The target was a BACON domain-containing protein from Parabacteroides.

Target sequence: MPTVYIGKSQEDYSSGSSSINAPGGNATTTLYAYTKTGTPTSYSWNAEFYGECDRWYTYPSGNRLDVSVYLNSQHYGGYLRITCAMYNGSSLIGTATYYLNVNP

Starting nanobody (VHH), numbered sequentially along the chain: QVQLVESGGGLVQAGGSLRLSCAASGSISSINGMGWYRQAPGKQRELVAAITDEGIIHYADSVKGRFTISRDNAKNTVYLQMNSLKPGDTAVYYCNLVLWRGGRRYEYWGQGTQVTVSS

Predicted starting complex, target first:
Amino acid sequence: MPTVYIGKSQEDYSSGSSSINAPGGNATTTLYAYTKTGTPTSYSWNAEFYGECDRWYTYPSGNRLDVSVYLNSQHYGGYLRITCAMYNGSSLIGTATYYLNVNP
Amino acid sequence: QVQLVESGGGLVQAGGSLRLSCAASGSISSINGMGWYRQAPGKQRELVAAITDEGIIHYADSVKGRFTISRDNAKNTVYLQMNSLKPGDTAVYYCNLVLWRGGRRYEYWGQGTQVTVSS
């Protein structure tokens, strides 16, 4: 189990990626940031889309990130590279990276 | 330029209700995403609720069932109805807008409105 990770659940510590399908519109998913031990005092989420997408949104709340994606019929999708830096006070515990593939 | 004006904050006793409003004005054509975030002293800014132009709604777990987000697209306004307020809801609440223009994502923030819930 890595020191820090992002997954769909606490047990999802080794995937590092997943896919969502947005055929004809909207798709949503929820991701969580975890540490191996303890509970971070803060989380710094970031996301960047690579490829073709109409719109995307991220909504951070502590260790949780809600993601919403919209693909119109002319976009082939791509992926979101999602990171979360996790802190104990001012001390960085680590930064996890996760890839969300977005399929038409 | 886009300007956001929050209103509706204040002091309320636990169990009470408040309704926040955020009106957007300026050089905007249409708004894709609208939402509310909050930041309590010593804590990180976090999502409270968000609503997209496609009608997709997101809530933080801590407010689900108590808070309701809505939007009036004709007025470029987002609302947050906050019921059954708890002392833990005390924070500065910020309005947030997201729009895409020419394939680029733009994000705007209000200056915040204080909500204080006394026990």
């Amino acid at each position: 189990m890595p020191t820090v990770y992002i997954g769909k659940s606490q047990e999802d510590y080794s995937s590092g990626s997943s896919s969502i399908n947005a055929p004809g519109g909207n798709a949503t998913t929820t991701l969580y940031a975890y540490t191996k031990t303890g509970t971070p005092t803060s989380y710094s989420w970031n996301a960047e889309f690579y490829g073709e997408c109409d719109r995307w949104y991220t909504y951070p709340s502590g260790n949780r990130l809600d993601v919403s994606v919209y693909l119109n019929s002319q976009h082939y999708g791509g992926y979101l590279r999602i990171t979360c830096a996790m802190y104990n006070g001012s001390s960085l515990i680590g930064t996890a990276t996760y890839y969300l593939n977005v399929n038409p | 330029q886009v300007q956001l004006v929050e209103s509706g904050g204040g002091l309320v006793q636990a169990g009470g209700s408040l309704r926040l409003s955020c009106a957007a004005s300026g050089s905007i054509s249409s708004i894709n995403g609208m939402g509310w975030y909050r930041q309590a002293p010593g804590k990180q800014r976090e999502l409270v609720a968000a609503i997209t132009d496609e009608g997709i709604i997101h809530y933080a777990d801590s407010v689900k069932g108590r808070f309701t987000i809505s939007r009036d697209n004709a007025k470029n306004t987002v609302y947050l109805q906050m019921n059954s307020l708890k002392p833990g809801d005390t924070a500065v609440y910020y309005c947030n807008l997201v729009l895409w223009r020419g394939g680029r994502r733009y994000e705007y923030w209000g200056q915040g409105t204080q909500v204080t819930v006394s026990s």

None of the binders described here was made or assayed, and all structures and effects on binding are predictions.

The first round introduced H58F in CDR2, and for this variant binding to the target probably improved. The binder's His58 had rested against Tyr59 and Asp66 of the target. Phenylalanine kept those contacts and also reached Ser68, suggesting that a nonpolar ring suited this stretch of strand surface better than the smaller, polar imidazole. The variant became the reference, the best design so far, on which further mutations were made.

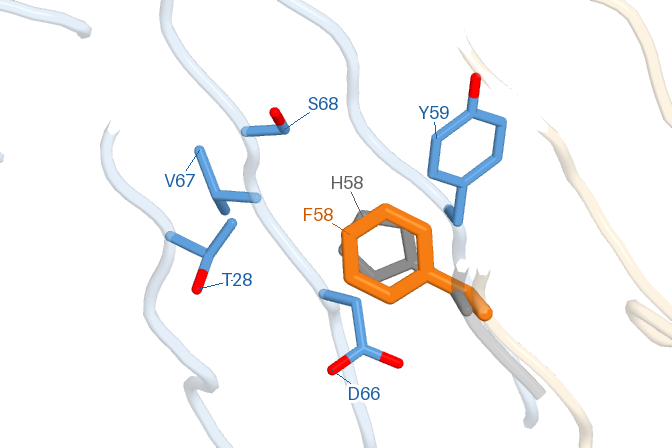
H58F beside target Tyr59, Asp66 and Ser68, with the old side chain in gray, the new one in orange and target residues in blue. In every panel, a dashed line is a polar contact in that particular model; the text counts only contacts that most of the models share.

The second round tried E54P with F58R, both in CDR2, and modelled binding dropped sharply. Glu54 had formed a salt bridge with the target's Arg55 and touched its Asn26 and Tyr70. Proline cannot supply that charge, while arginine put a flexible cation in place of the ring at position 58. The variant could not be placed reliably on the target, and either mutation might have been responsible. Both were discarded.

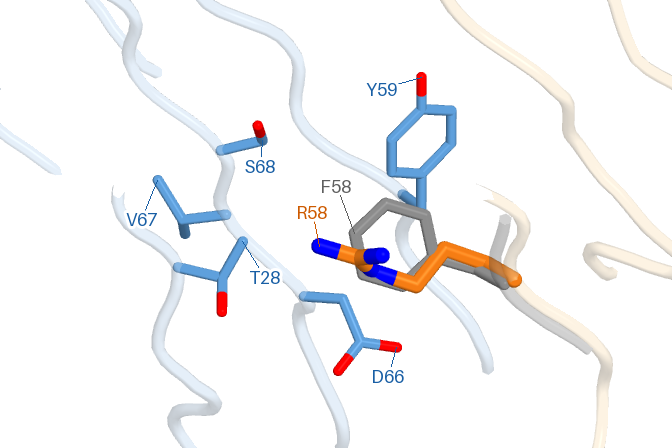
F58R with target Thr28, Tyr59, Asp66 and Ser68.

After W100R in CDR3, the binder was predicted to show a large loss of affinity relative to the reference. Trp100 had lain against the target's Arg55, Trp56 and Tyr57, and with arginine no dependable binding arrangement emerged. The mutation removed a broad aromatic face and would have brought a positive charge near Arg55, both plausible reasons for the loss. Tryptophan was retained.

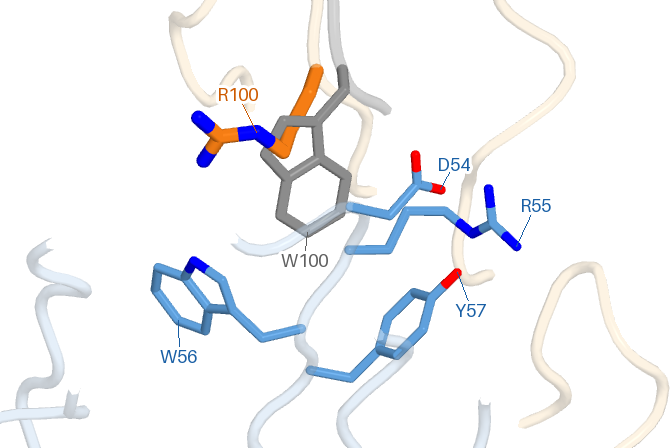
W100R overlaid on the earlier design's pose, near target Arg55, Trp56 and Tyr57.

The binder was next changed by F58Y in CDR2 and W100L in CDR3. What followed was a severe impairment of predicted binding, and the pair was rejected. The position of the binder became uncertain, so new contacts could not be assigned. Leucine offers much less surface than tryptophan to the target's Arg55, Trp56 and Tyr57, and tyrosine adds a hydroxyl to the ring beside target Tyr59 and Asp66. The preceding round cast suspicion on the loss of Trp100, but the two effects were not separated.

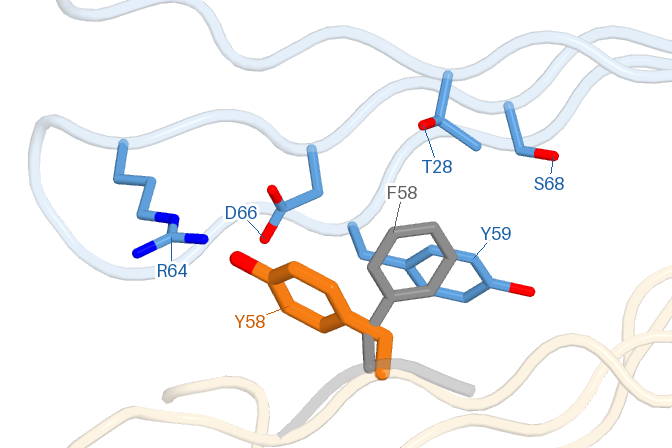
F58Y overlaid on the earlier design's pose, near target Tyr59, Arg64, Asp66 and Ser68.

With E54D in CDR2, the binder was expected to grip the target better. Aspartate preserved the salt bridge to the target's Arg55 and exchanged glutamate's packing against Asn26 and Tyr70 for a hydrogen bond to Asn26. The shorter side chain apparently held its carboxylate where it could serve both partners. Elsewhere in the binder, Ile31 met Arg55 and Trp100 gained a hydrogen bond to the backbone of target Trp56, while Asn32 stopped packing against Arg55 and Tyr57. The mutation was carried into the reference.

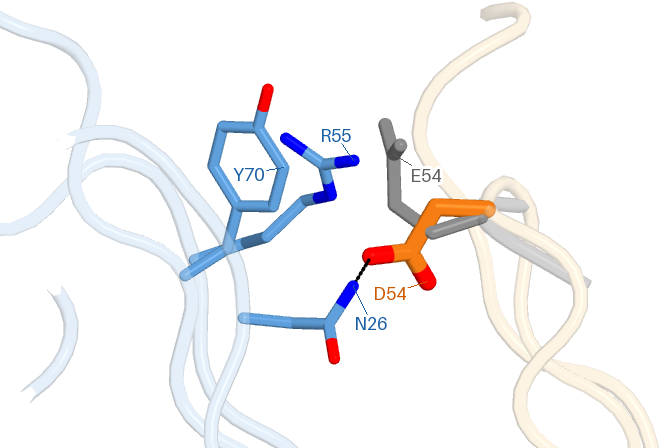
E54D with target Asn26, Arg55 and Tyr70.

I56Y, also in CDR2, appeared highly detrimental to predicted binding. Ile56 had made a modest contact with the target's Asn26, the residue now hydrogen-bonded to the binder's Asp54. A long, rigid tyrosine may have crowded this corner, although the modelled complex was too uncertain to show it. Isoleucine stayed.

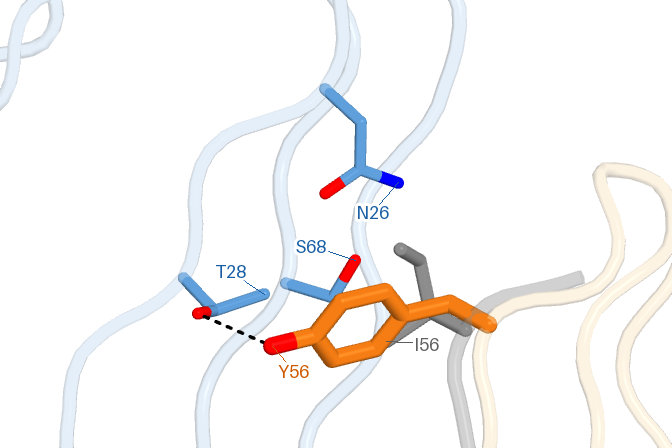
I56Y near target Asn26, Thr28 and Ser68.

For the variant carrying R104S and R105Y in CDR3, binding probably deteriorated greatly. Arg104 had no persistent partner on the target, whereas Arg105 lay against the target's Trp56, where an arginine can favorably present its charge to the indole ring. No credible complex was obtained for the variant. The loss of Arg105 was the likelier cause, though it was not isolated, and the reference was unchanged.

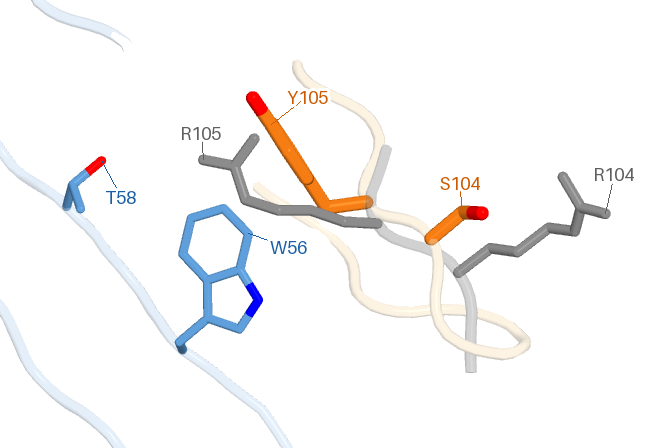
R105Y and R104S with target Trp56 and Thr58.

The eighth round tried F58H in CDR2 with R105K in CDR3, and binding fell in the model. In the current reference, Phe58 covered the target's Thr28, Tyr59, Asp66 and Ser68, of which histidine kept only Tyr59 and Asp66. Lysine merely grazed target Trp56, Tyr57 and Thr58, perhaps because it lacks arginine's flat guanidinium group. The binder's Tyr37 also lost contact with target Pro60. The reversal at position 58 agreed with the first round and left the share of R105K unclear. Neither mutation was kept.

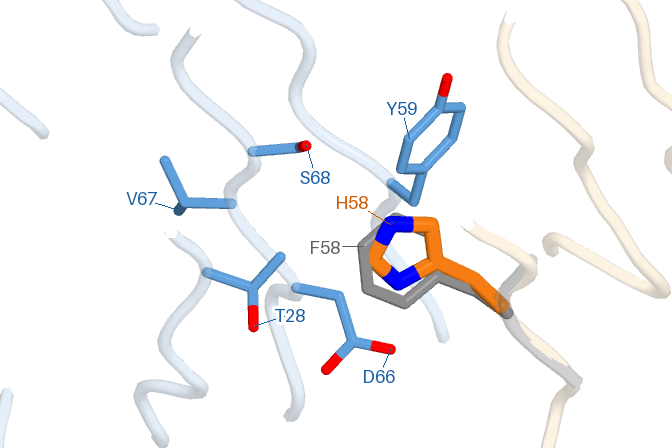
F58H with target Thr28, Tyr59, Asp66 and Ser68.

After F58W, the computed affinity was lower than that of the reference. Tryptophan touched the same target residues as phenylalanine, namely Thr28, Tyr59, Asp66 and Ser68, and the binder's Lys64 no longer sat close to the like-charged Arg64 of the target. These contacts did not explain the loss. The larger ring may simply have fitted less comfortably, and Phe58 was retained.

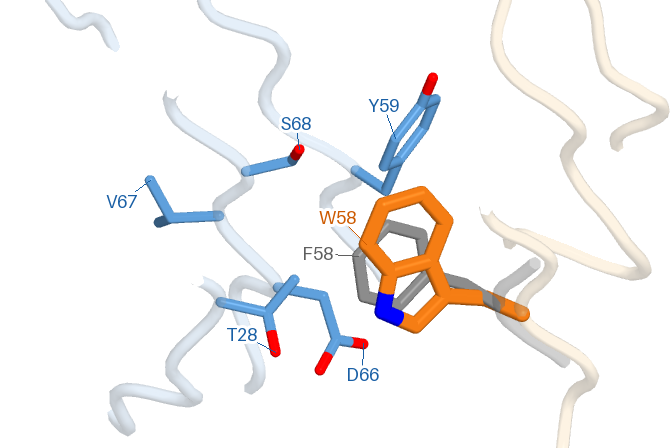
F58W with target Thr28, Tyr59, Asp66 and Ser68.

The binder was then changed by G103R and R104S in CDR3, and the predicted consequence was enhanced binding. Gly103 had made no lasting contact, but arginine reached the target's Glu52 and formed a salt bridge with it. Position 104 stayed clear of the target as either residue, and the binder's Trp100 gave up its hydrogen bond to the backbone of target Trp56. The new charge pair was the most evident explanation, although the mutations were not examined singly. Both entered the reference. Their success also made R105Y the stronger suspect in the seventh round.

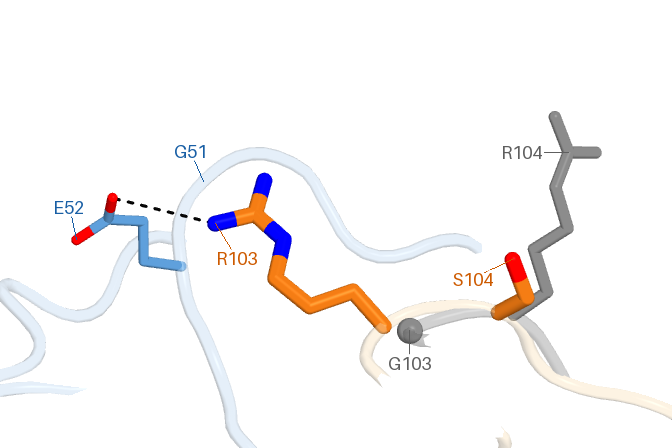
G103R and R104S with target Gly51 and Glu52.

With W100P in CDR3, the modelled binder held the target far less well. Proline still touched the target's Arg55, Trp56 and Tyr57, but its small ring presumably covered much less of them. The binder's Gly102 gained a backbone hydrogen bond to Trp56, and the framework contacts shifted: Leu47 traded its backbone hydrogen bond with target Pro60 for one with Ser61, and Tyr37 bonded to the Pro60 backbone instead of packing against that residue. These bonds evidently did not compensate, and the mutation was dropped.

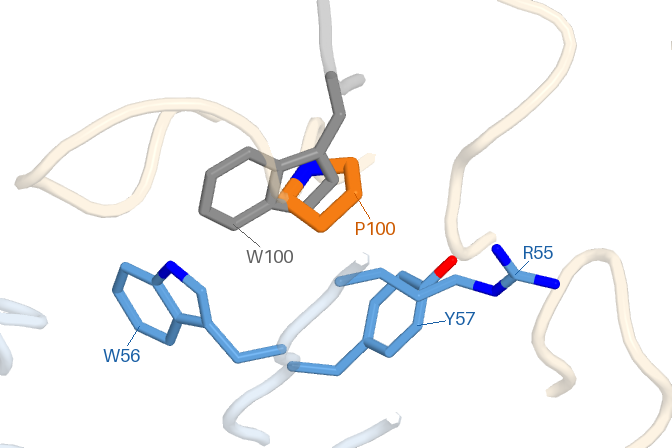
W100P with target Arg55, Trp56 and Tyr57, the old binder overlaid on the new pose.

D54N in CDR2 appeared to weaken predicted binding. Asparagine, nearly the same shape as aspartate, kept the hydrogen bond to the target's Asn26 but lost the salt bridge to Arg55. The binder's Ile31 also withdrew from Arg55 and its Trp100 from Tyr57, while Asn32 resumed packing against both. The comparison suggested that the negative charge itself mattered, and Asp54 remained.

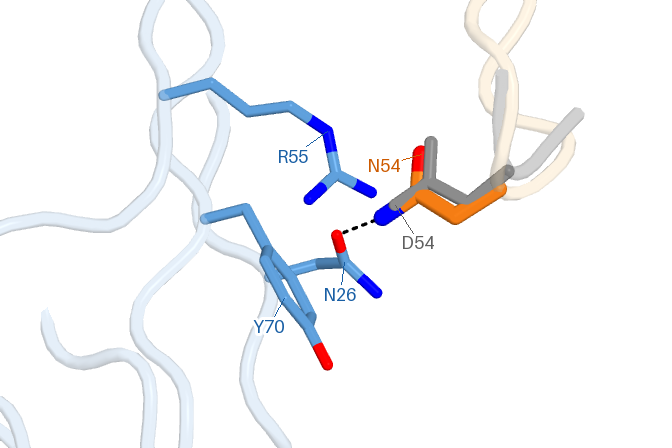
D54N with target Asn26, Arg55 and Tyr70.

For the V98N variant, altered in CDR3, binding probably deteriorated. Both valine and asparagine lay against the target's Tyr57, so the partner did not change. A polar amide is costly to strip of water, and it gained no hydrogen bond to the target in return, which may explain why valine was the better neighbor for the ring. The reference stood.

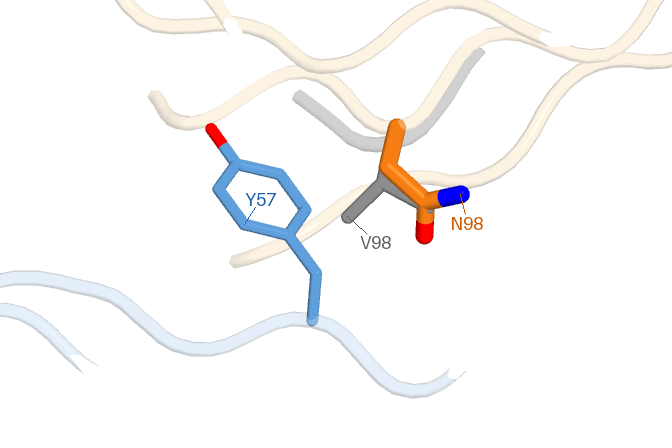
V98N beside target Tyr57.

The fourteenth round tried V98N together with R105Y in CDR3, and computed binding fell steeply. Asn98 again rested on the target's Tyr57, while Tyr105 only brushed Trp56, against which arginine had been well seated. Because V98N alone had been less damaging, the additional loss pointed to R105Y. An aromatic ring thus seemed a poor substitute for arginine here, and the pair was set aside.

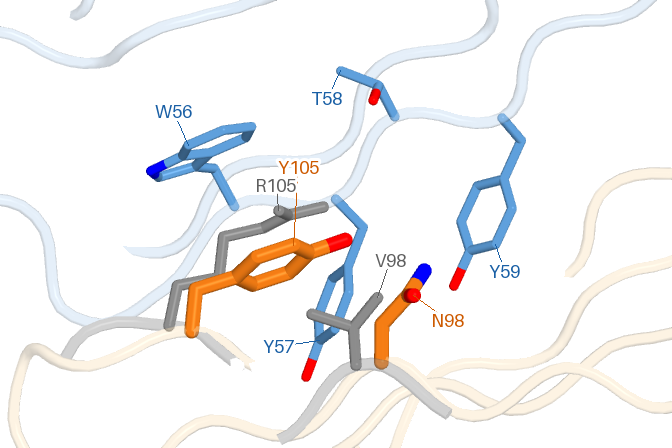
V98N and R105Y with target Trp56, Tyr57, Thr58 and Tyr59.

After T52N in CDR2 and R103W in CDR3, the binder was expected to have less affinity than the reference. Asn52 touched the target's Tyr57, as threonine had. Trp103 spread across target Glu52, Cys53 and His75 but could not form the salt bridge to Glu52. The binder's Asp54 and Ile56 also gained packing with target Asn26 and Thr28, respectively. Wider contact therefore did not bring improvement, though the cost could have come from either the lost charge or the lost threonine. Neither mutation was adopted.

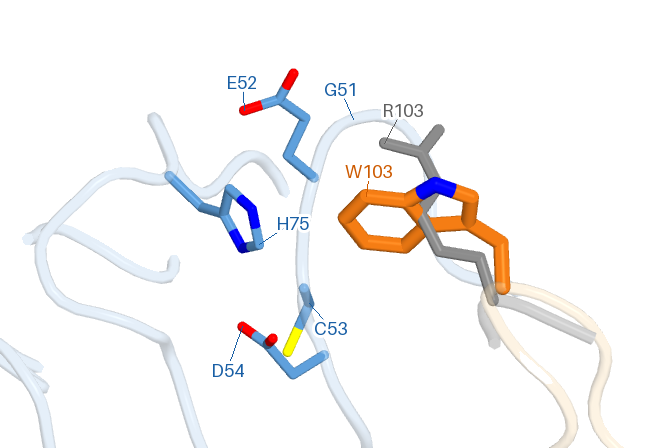
R103W with target Glu52, Cys53 and His75.

The binder was changed by D53Q in CDR2, and what followed in the prediction was impaired binding. Asp53 had packed against the target's Arg55, formed a salt bridge with it and hydrogen-bonded to Tyr57. The longer, neutral glutamine retained only a glancing contact with Arg55. The loss of those polar interactions was the probable cause, and aspartate was kept.

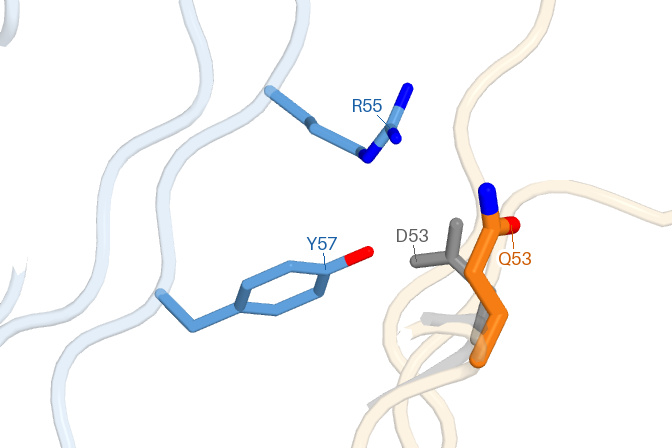
D53Q with target Arg55 and Tyr57.

With G33S in CDR1 and Y106V in CDR3, the binder was predicted to grip the target more firmly. Gly33 had scarcely reached the target's Tyr57 and Tyr59, whereas serine nestled against Tyr57 and hydrogen-bonded to Tyr59. Position 106 had no stable target contact before or after. The binder's Glu46 now met target Ser61, and its Arg105 gained a hydrogen bond to the backbone of Trp56. Asp53, however, lost its interactions with Arg55 and Tyr57, so these were apparently dispensable in this setting. Serine offered the more direct explanation, but an indirect effect of Val106 on the loop could not be excluded. Both mutations joined the reference.

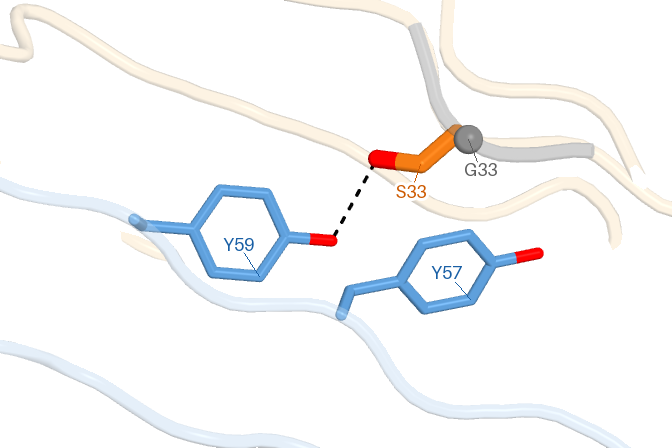
G33S with target Tyr57 and Tyr59.

V98L combined with W100Y in CDR3 appeared strongly detrimental to modelled binding. Leu98 stayed against the target's Tyr57. Tyr100 kept contact with Arg55 and Tyr57 and hydrogen-bonded to the backbone of Trp56, but no longer packed against that residue. In the framework, Tyr37, Gln44 and Glu46 lost their packing with target Pro60, Tyr43 and Ser61, respectively, although Leu47 gained a backbone hydrogen bond to Ser61. The result matched the other replacements of Trp100, but leucine may have contributed. The pair was rejected.

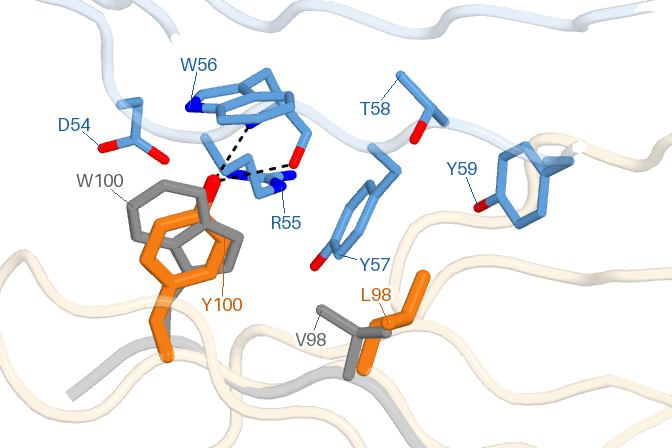
W100Y and V98L with target Arg55, Trp56 and Tyr57.

The best design overall was that of the seventeenth round, carrying G33S, E54D, H58F, G103R, R104S and Y106V. It had a confidently modelled interface and was predicted to bind far better than the starting nanobody.

Final sequence: QVQLVESGGGLVQAGGSLRLSCAASGSISSINSMGWYRQAPGKQRELVAAITDDGIIFYADSVKGRFTISRDNAKNTVYLQMNSLKPGDTAVYYCNLVLWRGRSRVEYWGQGTQVTVSS

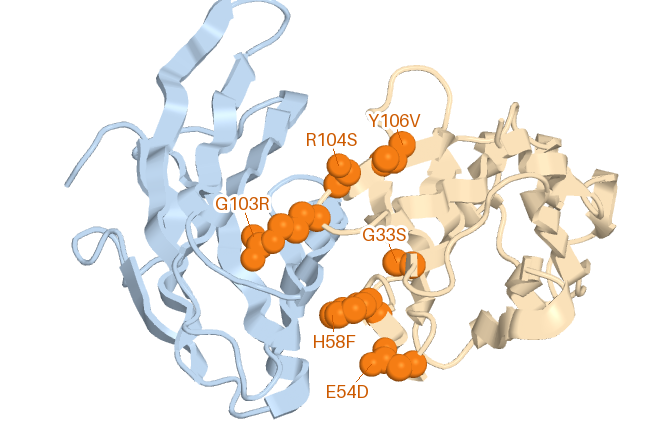
The final complex, with the target in pale blue, the binder in pale orange and the side chains that differ from the start as orange spheres.

Taken together, the predictions favored a binder built around the target strand running from Arg55 to Pro60. Trp100 covered Arg55, Trp56 and Tyr57, and every variant lacking it was computed to bind far worse. Beside it, the models preferred arginine at binder position 105 against Trp56 and a compact, nonpolar valine at 98 against Tyr57. Position 54 called for a short acidic side chain that could engage both Arg55 and Asn26, and position 58 for phenylalanine, which outperformed histidine and tryptophan over Thr28, Tyr59, Asp66 and Ser68. Serine at 33, bonded to Tyr59, and arginine at 103 each belonged to a favorable pair of mutations, although the salt bridge from Arg103 to target Glu52 was not among the firm contacts of the final model.

The binder's framework completed the interface, with Tyr37 and Leu47 at target Pro60, Gln44 at Ser42 and Tyr43, and Asp61 paired with Arg64, but these positions were never varied. The predictions argued against replacing Trp100 or Arg105, neutralizing the acids at 53 and 54, placing a polar amide at 98, or introducing bulkier aromatic residues at 56 and 58. Well-matched size and charge were generally favored over simply touching more of the target.